Nanobody substitutions at a helix and loop site on a MaoC family dehydratase

The target is a MaoC family dehydratase from a Chloroflexota bacterium: MTDARWVGRSYETAPYQVTEKSIRDYMAAVGDERDGGDLMAPPTYAMVYGFDAFWQLWTDQEVALDVAHLVHGEQRFSFHRPVRPGDRIRTTGRLTAINTRGDMELVTFELRAVDDQDQPVSDGTALFIIRKP

The starting binder is a nanobody: QVQLVESGGGLVQPGGSLRLSCAASGITSERNLMGWYRQAPGKQRELVARSSGNGTTGYADSVKGRFTISRDNDKSTVYLQMNSLKPEDTAVYYCNIIEIFPHNFLIINSWGQGTQVTVSS

A model of the two together, with the target as the first chain:
């Protein structure tokens, strides 16, 4: 079981450079076929530019999350502005809760993304569920 | 589909050494965790050692200083060097890979069949 003493630990991504190719690759991967107008990332693109915050949590050997038995239970977003090619985005993730329910561990990870002028881009909350083998 | 083939288990006396190998095929993710778990009779499966693609390694407290995980990316193989073995290290050791695909946050977990390690005089 993950030790609750790690609640409050945070991880920051390197700046993510948003490109037209990255947006179009993501849209293709999720089946988003929208055309026309100025290119904007779908709101769920936050999973792409924020991914390295999750990666840092999952590879933190002191926290030692049992990723082999982990599933992604829930993801919520609040979006403050569209993301376009040329944006640079930094995401901070913070481990905010670890709760036990029976043989499951519920881990809450909160995310805040800003642009290179420190203006809000998105906020998010992820719930991970870790089951005993 | 990822396939994992473990080798290197066996019977060894206390204080001895073994090297476990796990050859992987079919890895498609750029982001993955490779590692070793173990399960002793009547116990829960526990993490022993884990290695990420960016060079981060982690160990269970019970094996720190005695076990070393390493990866050979050219052979798609992960190793566990086990030194100063103790009777409490007796378990089935499982190779594990966790593939992570950022686009849809897909996590694909694959396990080897396990290799027995027995530490006994």
């Amino acid at each position: 079981m993950t030790d609750a003493r790690w609640v409050g630990r945070s991880y920051e991504t390197a700046p993510y450079q948003v490109t037209e190719k990255s947006i179009r690759d993501y849209m293709a991967a999720v089946g988003d076929e929208r055309d026309g107008g100025d290119l904007m990332a779908p709101p769920t693109y936050a999973m792409v530019y924020g991914f390295d915050a999750f990666w840092q949590l999952w590879t933190d050997q002191e926290v030692a999350l049992d990723v082999a038995h982990l599933v992604h239970g829930e993801q919520r977003f609040s979006f403050h502005r569209p993301v376009r090619p040329g944006d640079r985005i930094r995401t901070t993730g913070r481990l905010t809760a670890i709760n036990t329910r029976g043989d499951m561990e519920l881990v809450t990870f909160e995310l805040r993304a800003v642009d290179d002028q420190d203006q809000p881009v998105s906020d998010g909350t992820a719930l991970f569920i870790i089951r005993k083998p | 589909q990822v396939q994992l083939v473990e080798s290197g288990g066996g019977l060894v006396q206390p204080g001895g050494s073994l090297r476990l190998s796990c050859a992987a095929s079919g890895i498609t993710s750029e982001r993955n965790l490779m590692g070793w778990y173990r399960q002793a009779p009547g116990k829960q499966r526990e993490l022993v050692a884990r290695s990420s693609g960016n060079g981060t390694t982690g160990y269970a407290d019970s094996v720190k200083g005695r076990f070393t995980i390493s990866r050979d990316n050219d052979k798609s193989t992960v190793y566990l060097q086990m030194n100063s073995l103790k009777p409490e290290d007796t378990a089935v050791y499982y190779c594990n890979i966790i593939e992570i695909f950022p686009h849809n946050f897909l996590i694909i977990n694959s396990w080897g069949q396990g290799t027995q390690v027995t530490v006994s005089s």

The target site combines a helical surface rich in aromatic side chains, including Phe51, Phe54, Trp55 and Trp58, with a loop carrying Gln61 and Ala64 through His69. Lys132 and Pro133 contribute from its C terminus. Numbering is sequential along each chain and follows no antibody scheme. All structures and effects on binding are computed, not measured. Each design is made from the best one so far, called the template.

G53S, in CDR2, is predicted to bind far better than the starting nanobody. The glycine has no stable contact, and the serine only grazes the target's Trp55. Elsewhere, binder Arg45 gains a backbone hydrogen bond with target Pro133, binder Arg50 bonds to target Gln61, and binder Ser52 meets target Thr59, although some other contacts lapse. The benefit may be indirect, since serine restricts a backbone that glycine leaves flexible. This design becomes the template.

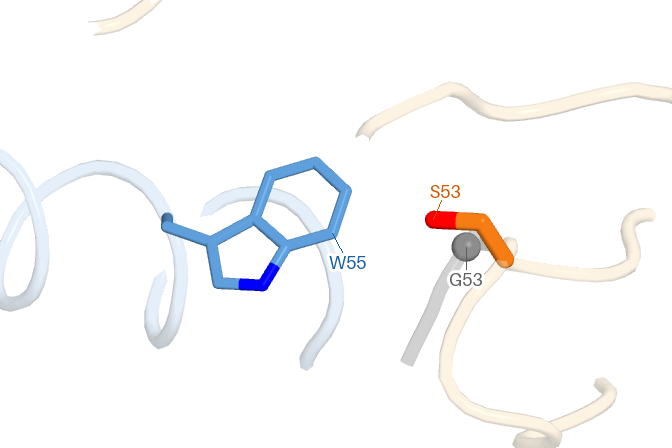
G53S beside target Trp55, with the old residue in gray, the new in orange and the target in blue. In every panel, a dashed line is a polar contact in that particular model; some don't hold up in repeat predictions, and the text doesn't count them.

Combining S52G in CDR2 with N109L in CDR3 makes predicted binding worse. Glycine gives up the serine's contact with target Thr59 and only brushes Gln61. Leucine lies against target Ala68 but cannot make the asparagine's hydrogen bond to that residue's backbone. Either loss could matter, and neither substitution is kept.

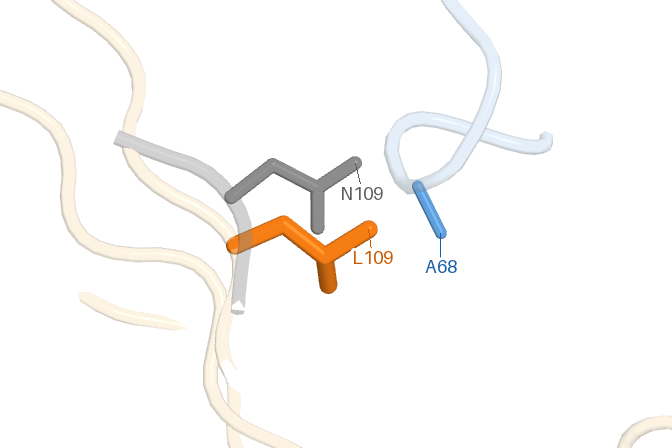
N109L beside target Ala68.

A design with N54Q in CDR2 and P102L in CDR3 is predicted to bind far worse. The binder shifts on the target. Its residue 54 exchanges faint contacts with target Trp55 and Thr59 for faint ones with Phe51 and Asp52, while the leucine meets target Met47 in place of the proline's partner, Phe51. The contacts gained with G53S disappear, which may explain the cost, though it cannot be assigned to either substitution.

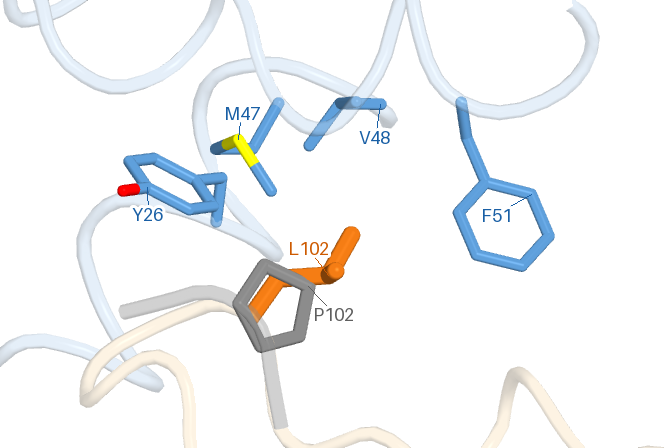
P102L among target Tyr26, Met47, Val48 and Phe51, with the old binder overlaid on the new pose.

With R50N in CDR2, the nanobody is predicted to bind worse. Arginine hydrogen bonds to the target's Gln61 and to the backbone of its Trp58 and Leu65, whereas the shorter asparagine scarcely reaches Gln61. The pose shifts, breaking the salt bridge from binder Arg31 to target Asp52 and the hydrogen bond from binder Tyr37 to target Asp66. A long hydrogen bond donor here seems to help position the whole binder.

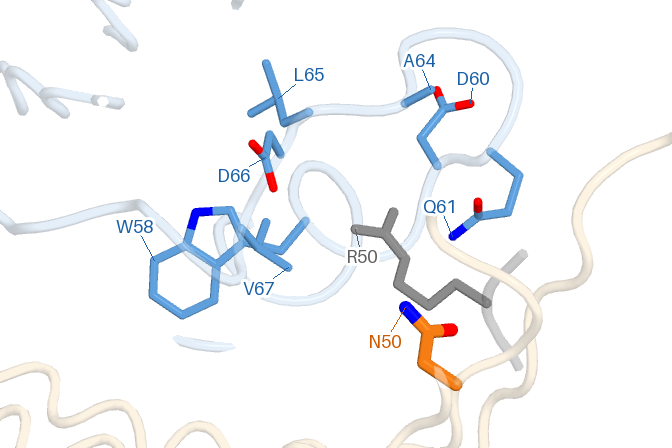
R50N with target Trp58, Gln61, Leu65 and neighbouring loop residues.

N54D in CDR2 and I98V in CDR3 together give a design that is predicted to bind better. Where asparagine only skims the target's Trp55, aspartate rests against it and forms a hydrogen bond, a natural pairing of a carboxylate with an indole NH. Valine, one carbon smaller than isoleucine, keeps the hydrophobic contacts with target Val67 and Ala68. The new bond is a plausible source of the gain, but neither substitution is tested alone. Both enter the template.

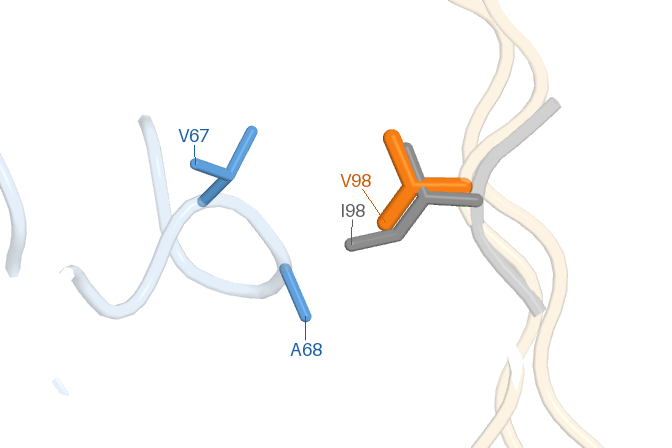
I98V beside target Val67 and Ala68.

P102L, now on its own, is predicted to bind worse. Proline and leucine both contact target Phe51, so the local contacts do not explain the result. Nearby, binder Asn104 loses its contact with target Ala29. Proline's rigid ring may hold CDR3 in a useful shape, which would also fit the earlier design containing this substitution.

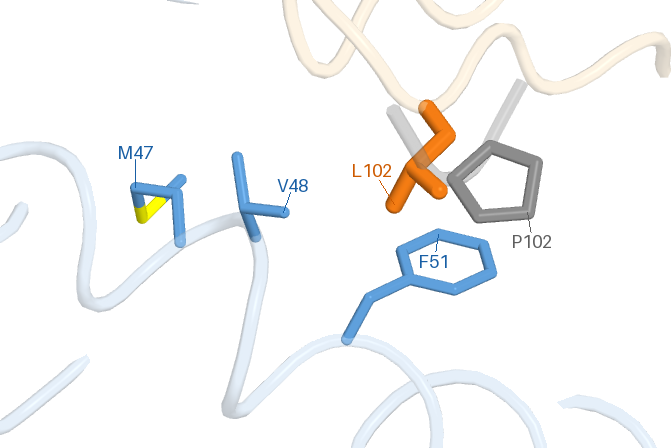
P102L with target Met47, Val48 and Phe51.

Predicted binding is also worse with S52D in CDR2. Aspartate retains the serine's contact with target Thr59 and adds Trp55, but binder Asp54 stops resting on that tryptophan, and binder Thr56 loses a hydrogen bond to target Gln61. A second carboxylate so close to binder Asp54 may disturb the loop through crowding or repulsion.

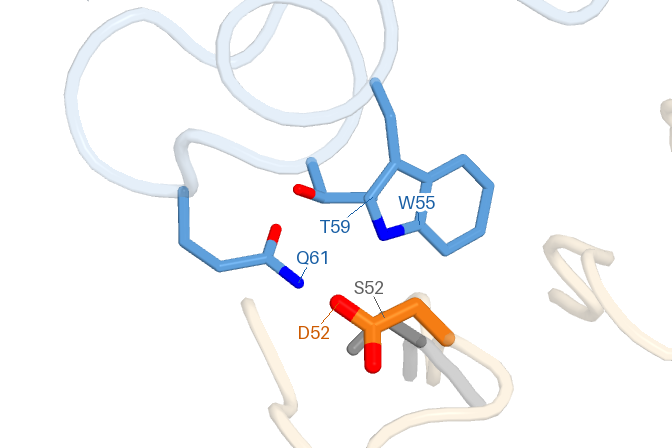
S52D with target Trp55, Thr59 and Gln61.

The design pairing G58V, in CDR2, with F101D, in CDR3, is predicted to bind better. Glycine hardly reaches target Gln61, while valine supplies a compact side chain that sits against both Gln61 and Ala64. The phenylalanine has no lasting target contact, and its replacement only brushes target Phe51. Added packing and the removal of an unused hydrophobic group are both possible causes. Binder Arg45 also gains a hydrogen bond to target His69, while binder Arg50 loses its bond to target Gln61. Both substitutions are carried forward.

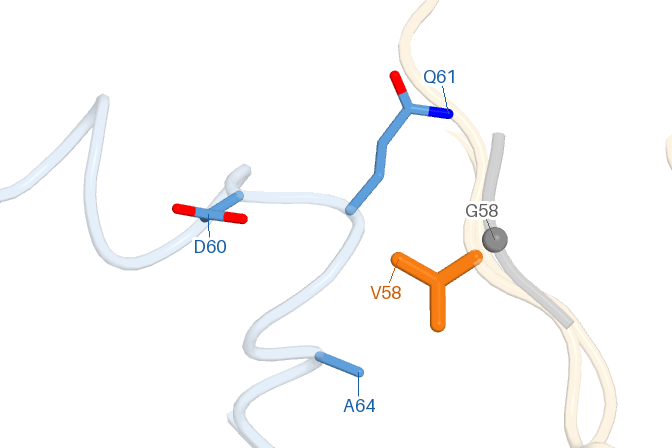
G58V with target Asp60, Gln61 and Ala64.

Against this template, F105V in CDR3 is predicted to bind far worse. The phenylalanine sits among the target's Met47, Phe51, Phe54 and Trp58. Valine keeps Met47 and Trp58 and reaches target His72, but loses both phenylalanines. This single substitution suggests that the hydrophobic cluster needs a large ring that a small branched side chain cannot replace.

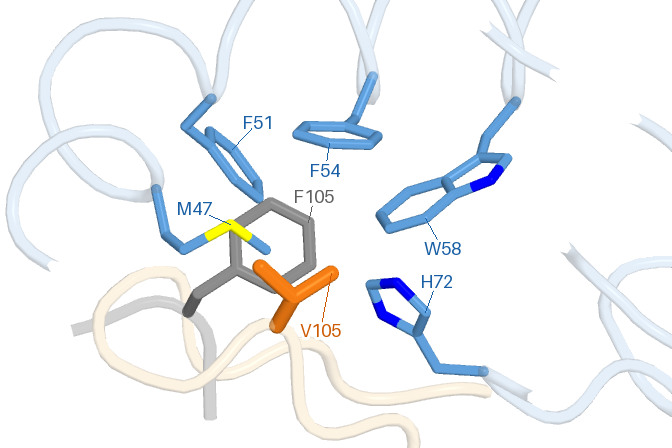
F105V among target Met47, Phe51, Phe54, Trp58 and His72.

N32H in CDR1 plus T57N in CDR2 leaves predicted binding far worse. Binder residue 32 stays at the fringe of target Trp55, and binder residue 57 keeps its backbone hydrogen bond to target Gln61. Binder Thr56 loses its bond to the backbone of target Thr59, and binder Asn104 leaves target Ala29, but these changes do not readily account for so large a drop.

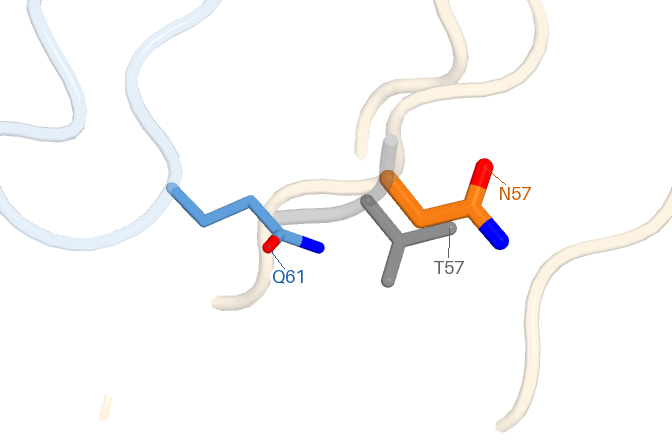
T57N beside target Gln61.

When S52W and F105A are made together, the design is predicted to bind far worse. Tryptophan extends the serine's contact with target Thr59 to Trp55, Trp58 and Val67. Alanine, however, gives up the whole hydrophobic cluster and makes only a backbone hydrogen bond to target His72. Losing the ring is a likely cause, given F105V, although the bulky tryptophan may carry its own cost.

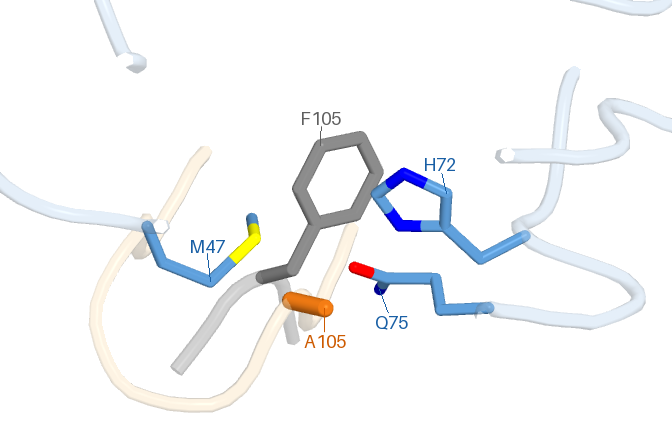
F105A with target Met47, His72 and Gln75, with the old binder overlaid on the new pose.

Two CDR1 substitutions, R31K and L33G, yield a nanobody predicted to bind worse. Lysine preserves the salt bridge to target Asp52 and the contact with Phe51, but trades target Trp55 for Tyr16 and Val48. Glycine lacks the side chain with which leucine covers target Trp55 and Val67. The binder adopts a different pose, suggesting that keeping the charge is not enough to preserve the fit of CDR1.

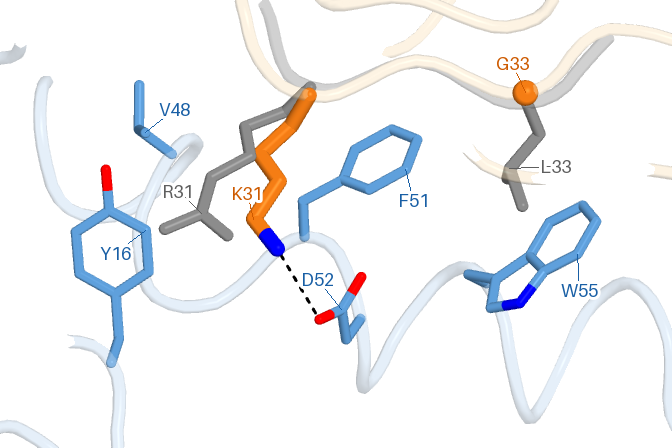
R31K and L33G with target Tyr16, Val48, Phe51, Asp52 and Trp55, with the old binder overlaid on the new pose.

R31G with R50H is predicted to bind far worse. Glycine removes the salt bridge to target Asp52 and the close contact with Phe51 and Trp55. Histidine comes near target Trp58 and Leu65 without bonding to their backbone. The design thus loses polar anchors in both CDR1 and CDR2, and their shares of the cost cannot be separated.

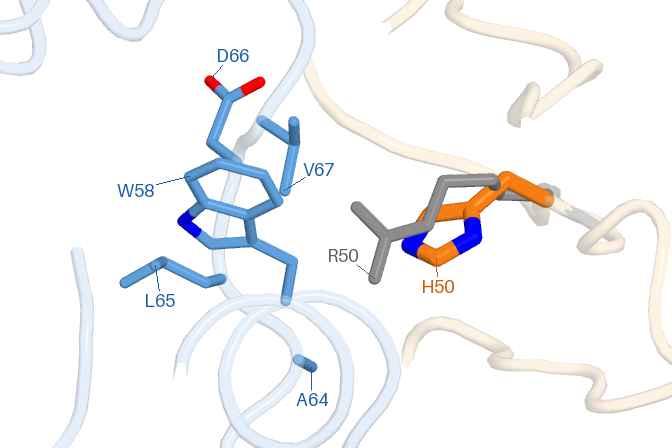
R50H with target Trp58 and Ala64 through Val67.

For R50K in CDR2 with N104L in CDR3, the prediction is far worse binding. Lysine keeps the arginine's hydrogen bonds to the backbone of target Trp58 and Leu65, and binder residue 104 moves from target Ala29 to Val30. These local changes explain little. Farther away, binder Arg45 loses its hydrogen bonds with target His69 and Pro133, so the cost may lie in how the framework is seated.

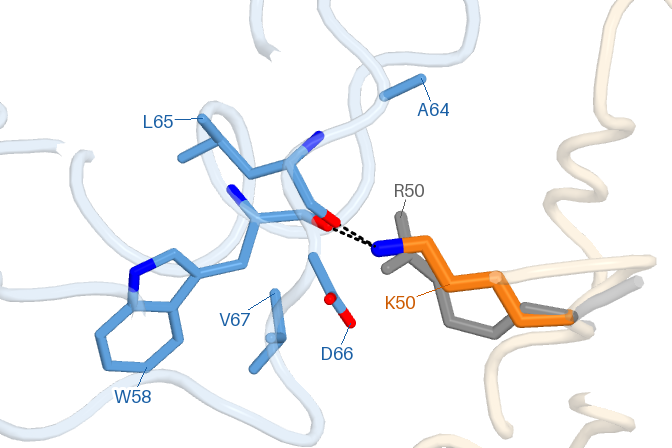
R50K with target Trp58 and Ala64 through Val67.

I107L, in CDR3, is predicted to bind far worse. Both isomers contact target Trp58, but with leucine, binder Arg45 loses its packing against target His69 and its backbone bond with Pro133, and binder Asn104 leaves target Ala29. Isoleucine's branch next to the backbone may help set the loop's shape, though the direct contact offers no explanation.

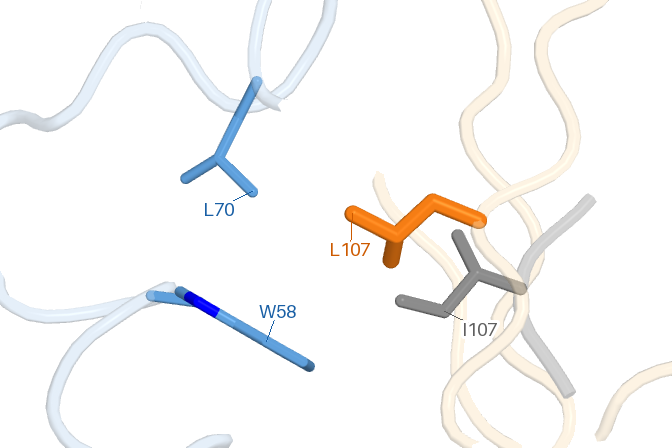
I107L beside target Trp58 and Leu70.

The best design carries G53S, N54D, G58V, I98V and F101D. It is predicted to bind far better than the starting nanobody, and its interface is modelled with confidence.

Its sequence is: QVQLVESGGGLVQPGGSLRLSCAASGITSERNLMGWYRQAPGKQRELVARSSSDGTTVYADSVKGRFTISRDNDKSTVYLQMNSLKPEDTAVYYCNIVEIDPHNFLIINSWGQGTQVTVSS

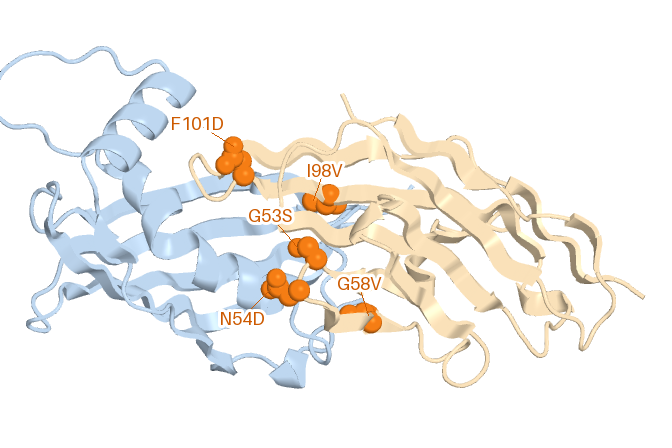
The final complex, with the target in pale blue, the binder in pale orange and the side chains that differ from the start as orange spheres.

The predictions favor a binder that covers the target's aromatic surface with a hydrophobic CDR3, including Ile100, and secures the neighbouring loop with hydrogen bonds. Single substitutions support a large aromatic ring at binder position 105, isoleucine at 107, proline at 102, the long arginine at 50 and small serines at 52 and 53. Paired substitutions give less direct support for binder Arg31 against target Asp52, binder Leu33 and Asp54 against target Trp55, and compact valines at binder positions 58 and 98 against the target loop. Framework residues Tyr37, Arg45 and Trp111 meet target His69, though none is varied here.

The predictions disfavor shrinking binder Phe105 or Arg50, adding a negative charge at binder position 52, and treating leucine as interchangeable with Ile107. They also favor keeping the backbone bond between binder Arg45 and target Pro133, which is lost in many of the poorer designs, even when the substituted residue keeps its own contacts.